A binder at this site on a bacterial SMI1/KNR4 family protein faced a mixed surface: a helix on which charged side chains lay among hydrophobic ones, flanked by a short strand and loops. The chemical problem was to cover the nonpolar groups without stranding charges or backbone groups away from water. The binder was a nanobody, and each chain was numbered sequentially. All structures and binding effects were computed predictions, and none was measured experimentally.

Target sequence: MNYLEFIEKAVTQDKRNVFSNYDGALDFVPNDLKAFYKKYNPSDVEINSVRFSPAEKLAAIQEEYSYLNAQFIFATCNGDPIFLHDGLVYTAPHGVNNPKWELLAKDINTYFSSLVVKSFS

Starting nanobody: QVQLVESGGGVVQAGGSLRLSCAASGSDSIILLMAWYRQAPGNVRRLVAAIAKRIPYINYEDSVRGRFTISRDNAENTVSLQMNSLKPEDTAIYYCNVQFFRISNGPYGESWGQGTQVTVSS

The two are predicted to dock like this:
């Protein structure tokens, strides 16, 4: 995936969206997202109501949603976590015991592409 | 840092046409978005048109839609604004703008041109 298309989409939607380099530990981040976070850490990014967790808060968001037993949470939409599990991208309603997982995309690249193609307004 | 060189401004009669051009240079930069803004006397600087490099995104201010066309030459890192059916209210200083990443050690950046005057006489 060329993440530059995603970054362009974010900036065109709101110029206040901010990406930055990250030099901290990323060992716990799945390989699917590790290069993205290293080069293009979404320091303050929301696109289509999806708020991305900055690298600095990734460990904390795993704890916040630990009840899901999901492999890796990286964003929220209106409080609902968006997460990677066995290479697939899911969401689930927040605040519910044993919530039903909804499949959003077959892989992380497809998910990012879906955010690029969605129209504004 | 991205340097911008603007050209093509001038004086034209109402109903006429002008073409603005802006060439971006800077070897340590990944350009994301190029745009034209304008500022009329006594007003704030406002977006006229914007174009993205990699996605099919073009945006126009409502008052210029159908009259102005923004285009980009990716090989030359040049953005152009073809302005047709010009009106006196189009009189303003027009500014080129780019948004970019620096390749070697930079967060997100923004650069502005020096501005070029467009004057439309009635």
């Amino acid at each position: 995936m060329n993440y530059l298309e995603f970054i362009e989409k974010a900036v065109t939607q709101d110029k206040r969206n901010v990406f930055s380099n990250y030099d901290g530990a990323l060992d716990f981040v799945p390989n699917d997202l590790k290069a993205f976070y290293k080069k293009y850490n979404p320091s303050d990014v929301e696109i289509n109501s999806v708020r991305f967790s900055p690298a600095e808060k990734l460990a904390a968001i795993q704890e916040e949603y630990s009840y899901l037993n999901a492999q890796f949470i990286f964003a929220t939409c209106n409080g609902d976590p968006i997460f990677l599990h066995d290479g697939l991208v899911y969401t689930a309603p927040h605040g519910v015991n044993n919530p039903k997982w909804e499949l959003l995309a077959k892989d992380i690249n497809t998910y990012f592409s879906s955010l690029v193609v969605k129209s504004f307004s | 840092q991205v340097q911008l060189v603007e050209s093509g401004g001038g004086v034209v009669q109402a109903g006429g046409s002008l073409r603005l051009s802006c060439a971006a240079s800077g070897s340590d930069s990944i350009i994301l978005l190029m745009a034209w803004y304008r500022q009329a006397p006594g007003n704030v600087r406002r977006l006229v048109a914007a174009i993205a490099k990699r996605i099919p995104y073009i945006n126009y201010e409502d008052s210029v839609r159908g009259r102005f066309t923004i285009s980009r030459d990716n090989a030359e890192n040049t953005v152009s604004l073809q302005m047709n059916s010009l009106k006196p209210e189009d009189t303003a200083i027009y500014y080129c703008n780019v948004q970019f990443f620096r390749i070697s050690n930079g967060p997100y950046g923004e650069s502005w041109g020096q501005g070029t005057q467009v004057t439309v006489s009635s």

The mutant Ile31Met/Leu33Ile/Tyr57Ile/Tyr108Thr, spanning all three CDRs, was predicted to bind worse than the start. Neither protein could be placed reliably on the target, so contacts offered no explanation, and the start was kept.

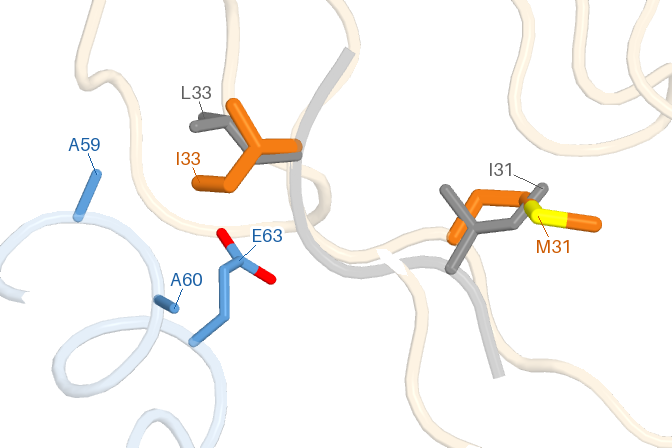
Leu33Ile and Ile31Met near target Ala59, Ala60 and Glu63, with the old binder overlaid on the new pose (old side chains gray, new orange, target blue). These views use one predicted model apiece and draw its polar contacts as dashes; a bond that most other predictions lack is treated as absent in the text.

Gly106Pro/Pro107Gly/Tyr108Val, in CDR3, was predicted to strengthen binding and became the best design so far. A defined pose emerged, with Pro106 against target Asn21, Gly107 grazing target Phe19 and Val108 on target Val11. Moving the rigid proline and flexible glycine may have reshaped the loop, though their effect could not be separated from that of the valine.

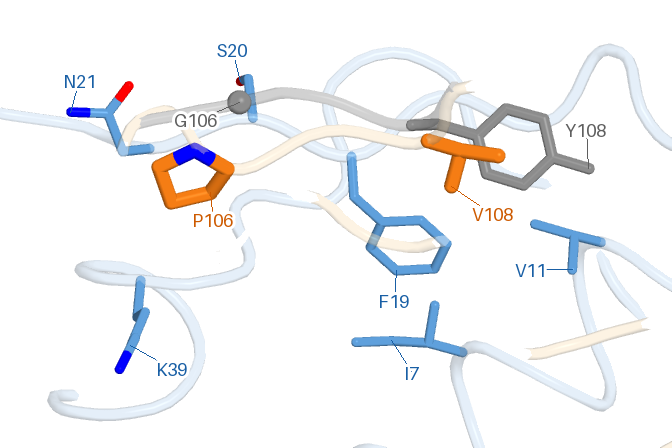
Gly106Pro and Tyr108Val with target Ile7, Val11, Phe19 and Asn21, the old binder overlaid on the new pose.

Asp28Thr/Pro56Asp was predicted to weaken binding and was dropped. Neither original residue, in CDR1 and CDR2 respectively, had a lasting target contact, so it was unclear why the pose became uncertain.

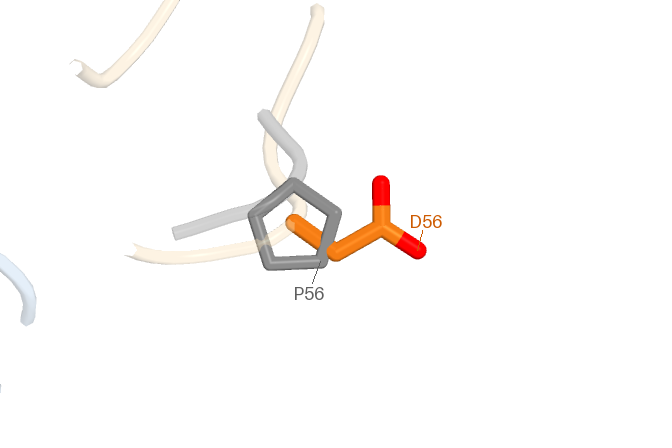
Pro56Asp, with no target residue close enough to draw.

With Leu33Ala/Phe101Val, the nanobody was predicted to bind better, and both changes were carried forward. Ala33 in CDR1 still met target Thr12, while Val101 in CDR3 kept the phenylalanine's contact with target Tyr40 but not Ile7. Binder Tyr37, Ala52 and Ile55 gained packing against target Lys15, Thr12 and Val116 respectively, as binder Ile30 and Val108 lost theirs against target Leu4 and Val11. The smaller side chains may have let the nanobody settle differently on the helix.

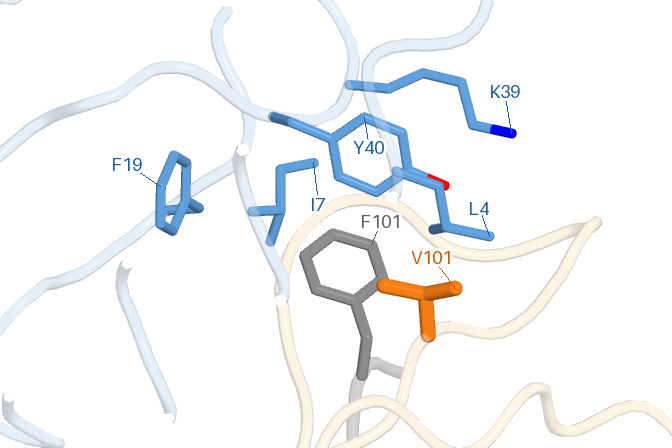
Phe101Val with target Leu4, Ile7, Phe19, Lys39 and Tyr40.

Ile30Pro/Leu32Trp/Ala52Val/Pro106Thr was predicted to bind far worse, had no reliable pose and was discarded. Leu32 had rested on target Glu8 and Val11, and Ala52 on target Glu8 and Thr12, so larger residues may have crowded the helix. The mutant also gave up the proline lying against target Asn21 and Lys39.

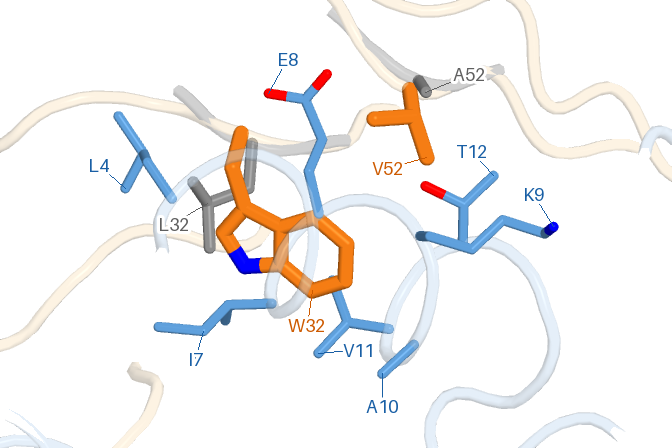
Leu32Trp and Ala52Val laid onto the earlier pose, near target Glu8, Val11 and Thr12.

Ser29Phe/Ala33Asp/Gln99Leu/Val101Leu was predicted to weaken binding greatly and was set aside, its placement unresolved. Binder Ala33, Gln99 and Val101 had touched target Thr12, Val11 and Tyr40 respectively. Burying a carboxylate at position 33 was one plausible cost, but no change was tested alone.

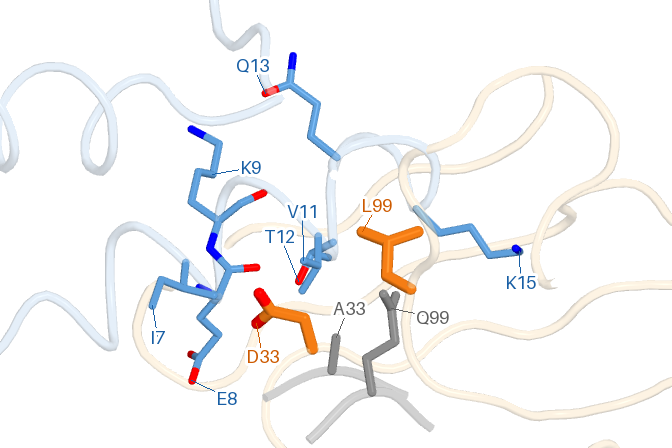
Ala33Asp and Gln99Leu laid onto the earlier pose, near target Val11, Thr12 and Lys15.

The mutant Ile55Trp/Arg102Lys/Ile103Thr/Pro106Met was predicted to bind worse and was not kept. In CDR2, Trp55 added a hydrogen bond to target Glu5 and retained the backbone bond to Glu8, but lost the isoleucine's packing with target Lys9 and Val116. In CDR3, Lys102 and Thr103 made no stable contact, the backbone bond from position 103 to target Lys39 disappeared, and Met106 only brushed target Asn21 and Lys39. These losses apparently outweighed the new bond.

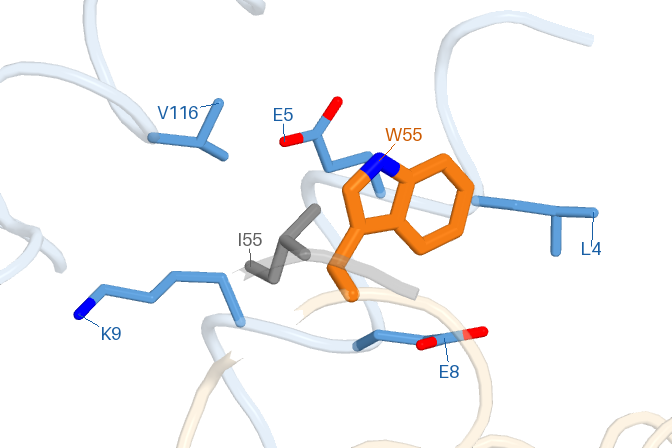
Ile55Trp with target Glu5, Glu8, Lys9 and Val116.

Lys53Ile/Pro56Asp/Glu110Asp was predicted to leave binding about the same, so the best design so far stood. Ile53 in CDR2 made a backbone hydrogen bond to target Glu8, which the lysine had only skimmed. In CDR3, the shorter Asp110 preserved the salt bridge to target Lys15, suggesting that either acid could serve. Binder Asn97 also reached that lysine, yet the added contacts brought no net gain.

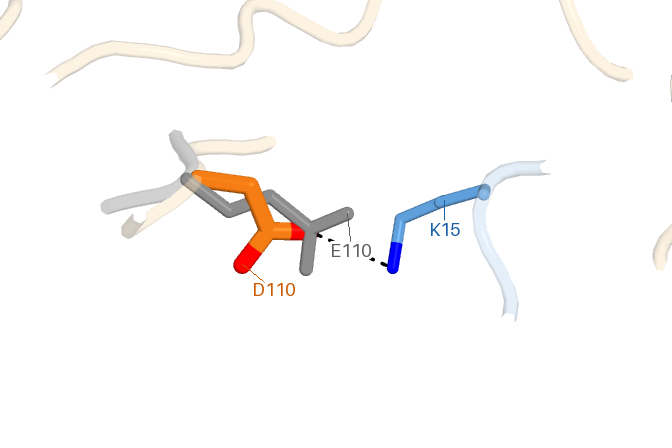
Glu110Asp with target Lys15.

Ile51Ser/Ile55Leu/Asn105Tyr was predicted to weaken binding sharply and was rejected. The contacts did not explain this: positions 51 and 105 still lightly touched target Thr12 and Lys39 respectively, and Leu55 kept the isoleucine's partners while adding packing on target Glu8. Serine at 51 might have removed hydrophobic support beneath CDR2.

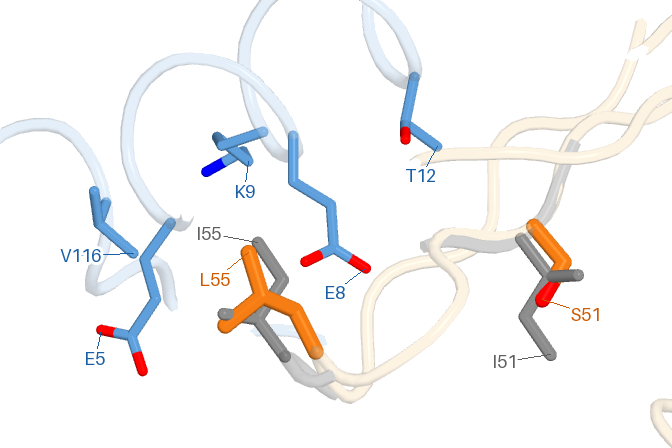
Ile55Leu and Ile51Ser with target Glu5, Glu8, Lys9, Thr12 and Val116.

Asp28Thr/Pro56Asp, now tried in the design carrying Ala33 and Val101, was predicted to bind far worse and was dropped again. Neither position engaged the target before or after, leaving the loss unexplained.

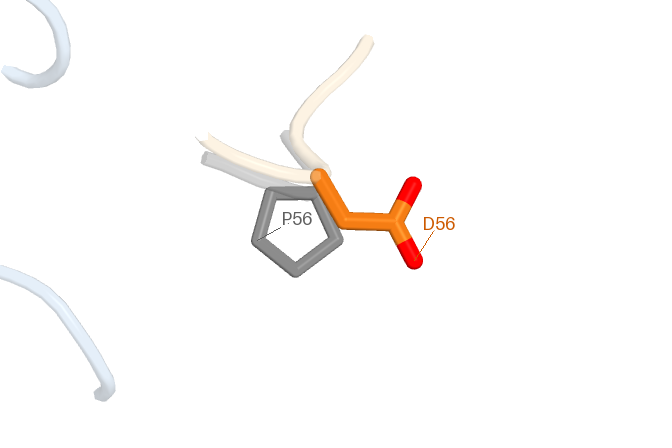
Pro56Asp, with no target residue within drawing range.

For Pro56Asp/Ile103Leu, binding was predicted to be much weaker, with no dependable pose, and neither change was kept. Ile103 had bonded to target Lys39 through its backbone, which leucine could also supply, so any effect there was probably indirect, perhaps through loop shape.

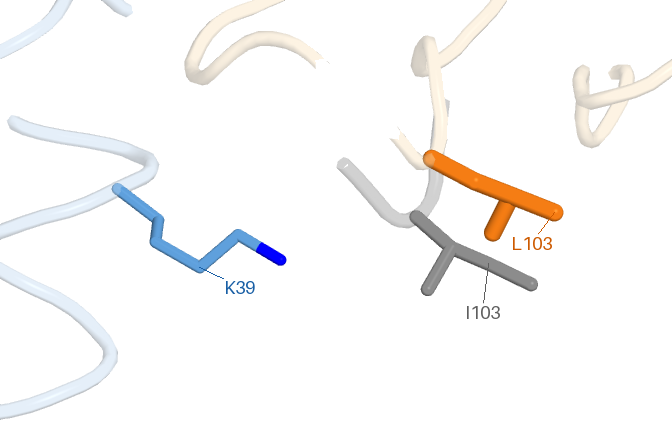
Ile103Leu laid onto the earlier pose, near target Lys39.

Asp28Thr/Ser29Phe was predicted to bind about as well as the best design so far and was not adopted. Both CDR1 positions stayed free of persistent target contact, which may explain why losing a charge and adding a ring mattered little here.

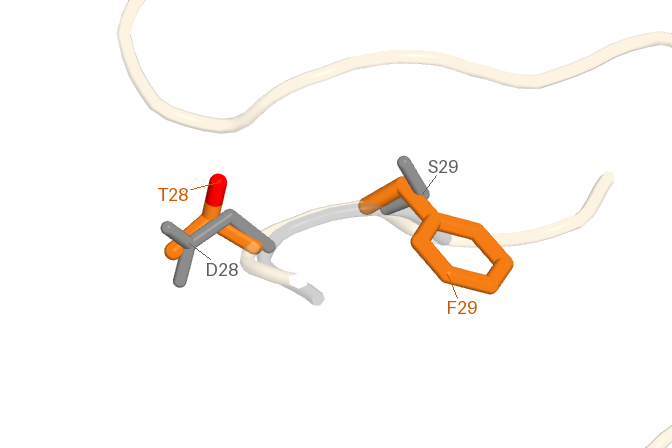
Asp28Thr and Ser29Phe, with no target residue near enough to show.

Leu32Arg/Ile51Tyr/Ala52Gln was predicted to weaken binding severely, lost its defined pose and was discarded. The original residues had faced target Glu8, Val11 and Thr12. Although arginine could in principle pair with the glutamate, longer, more polar side chains probably fitted poorly so close to the helix.

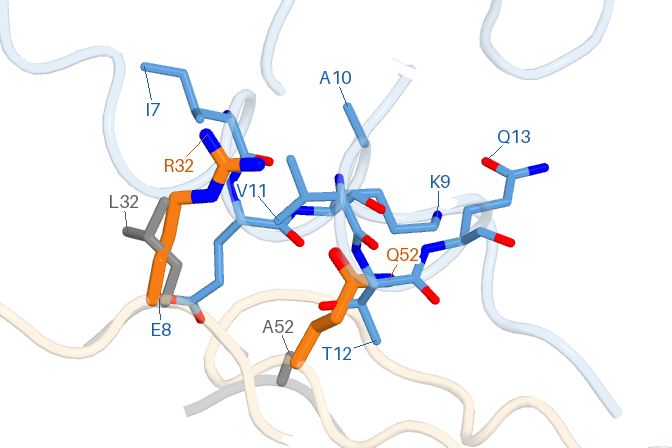
Leu32Arg and Ala52Gln laid onto the earlier pose, near target Glu8, Val11 and Thr12.

The nanobody carrying Ile31Pro/Pro56Asp was predicted to bind much worse and was set aside. Position 31 lost only a glancing contact with target Glu8, and position 56 had none to lose. Proline may have distorted CDR1 beside binder Leu32, although the aspartate could also have contributed.

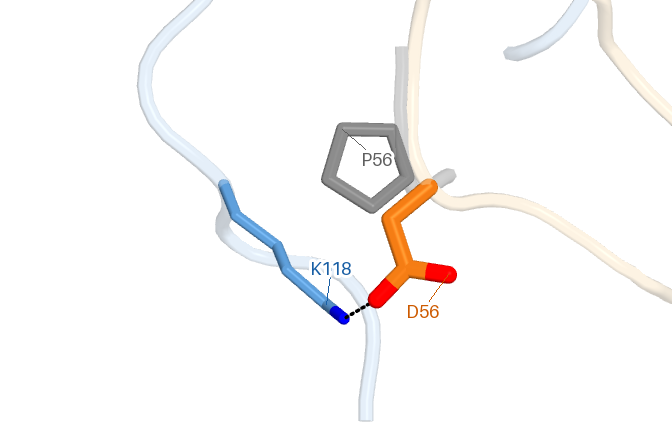
Pro56Asp with target Lys118.

Ala52Pro/Pro56Gly/Tyr57Lys was predicted to bind far worse, could not be placed with confidence and was not retained. Tyr57 had spread across target Lys9, Thr12, Gln13 and Ser119. Lysine would replace that broad ring with a positive charge near target Lys9, while relocating a proline could have bent CDR2.

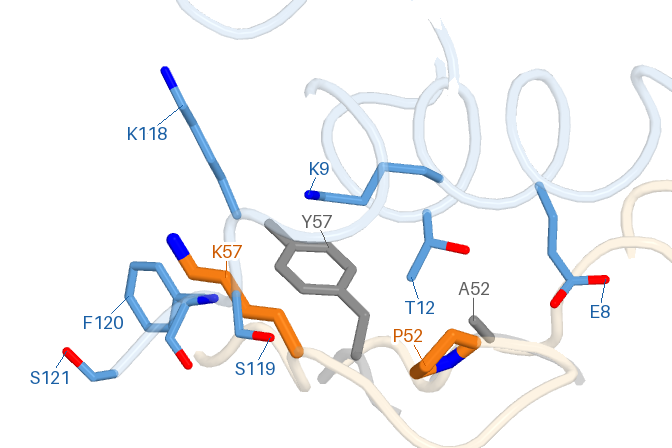
Tyr57Lys and Ala52Pro laid onto the earlier pose, near target Glu8, Lys9, Thr12 and Ser119.

Leu32His/Arg54Val/Pro106Gln was predicted to weaken binding greatly and was dropped, its pose uncertain. Arg54 in CDR2 had held target Glu8 by packing, a backbone hydrogen bond and a salt bridge, the last impossible for valine. Polar replacements for the packing residues Leu32 and Pro106 may have added to the cost.

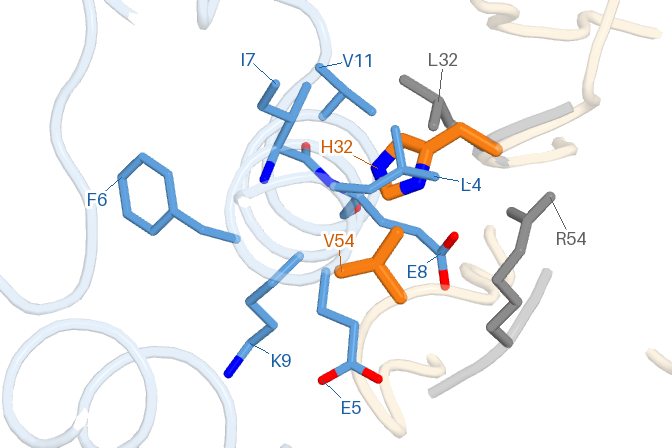
Leu32His and Arg54Val laid onto the earlier pose, near target Ile7, Glu8 and Val11.

Lys53Ile/Pro56Asp/Gln99Ala/Val108Thr was predicted to strengthen binding, and all four changes were kept. Ile53 again made a backbone bond to target Glu8, Asp56 had no regular partner, and the smaller Ala99 still met target Val11. Thr108 preserved valine's packing and backbone pairing with target Phe19 and added a hydrogen bond to that residue's backbone, as its similar shape and extra hydroxyl would allow. Binder Leu32 reached target Ile7, Pro106 traded packing on target Asn21 for a backbone bond, and Gly107 lost its backbone bond to target Lys39. Since the changes at 53 and 56 had been neutral alongside Glu110Asp, those at 99 and 108 were plausible contributors, though neither was isolated.

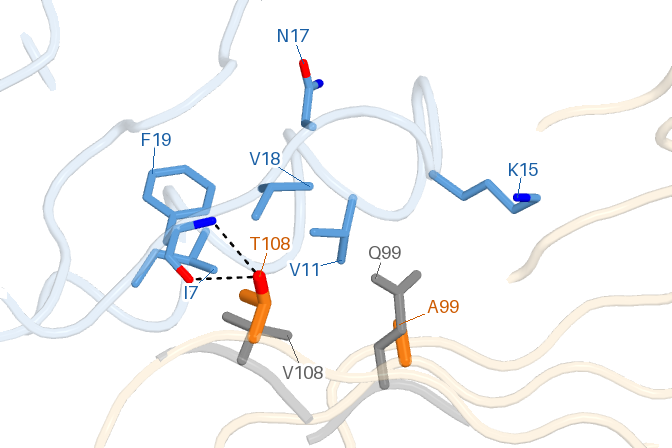
Val108Thr and Gln99Ala with target Val11, Lys15, Val18 and Phe19.

That mutant was the best design overall. It was predicted to bind far better than the start, with moderate confidence in the modelled interface, and carried Leu33Ala/Lys53Ile/Pro56Asp/Gln99Ala/Phe101Val/Gly106Pro/Pro107Gly/Tyr108Thr.

Final nanobody: QVQLVESGGGVVQAGGSLRLSCAASGSDSIILAMAWYRQAPGNVRRLVAAIAIRIDYINYEDSVRGRFTISRDNAENTVSLQMNSLKPEDTAIYYCNVAFVRISNPGTGESWGQGTQVTVSS

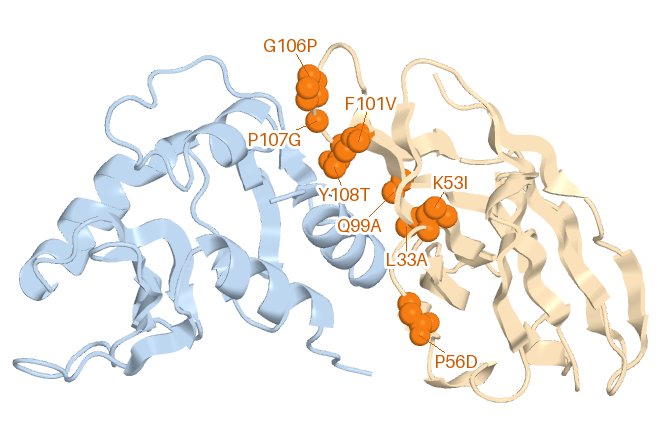
The whole final complex, target pale blue and binder pale orange, with side chains that differ from the start as orange spheres.

Against the target helix and nearby Tyr40, the predictions favored modest nonpolar binder side chains: Leu32, alanines at 33, 52 and 99, Ile55 and Val101, with the ring of Tyr57 alongside. They favored designs that gave the target's charges partners, with Glu8 held by binder Arg54 and the backbone of residues 53 to 55, and Lys15 by an acid at binder position 110 and framework Tyr37 and Trp112. Along target Phe19 to Asn21, they favored backbone pairing through binder Pro106 and Thr108.

Changes to avoid, all judged in combinations, included bulky or polar residues at binder positions 32 and 52, charge at 33, proline at 31 or 52, and replacement of Ile51, Arg54, Ile55, Tyr57, Ile103 or Pro106. Asp56 appeared in better, unchanged and worse mutants alike, so its presence in the final design was no evidence that the predictions favored it.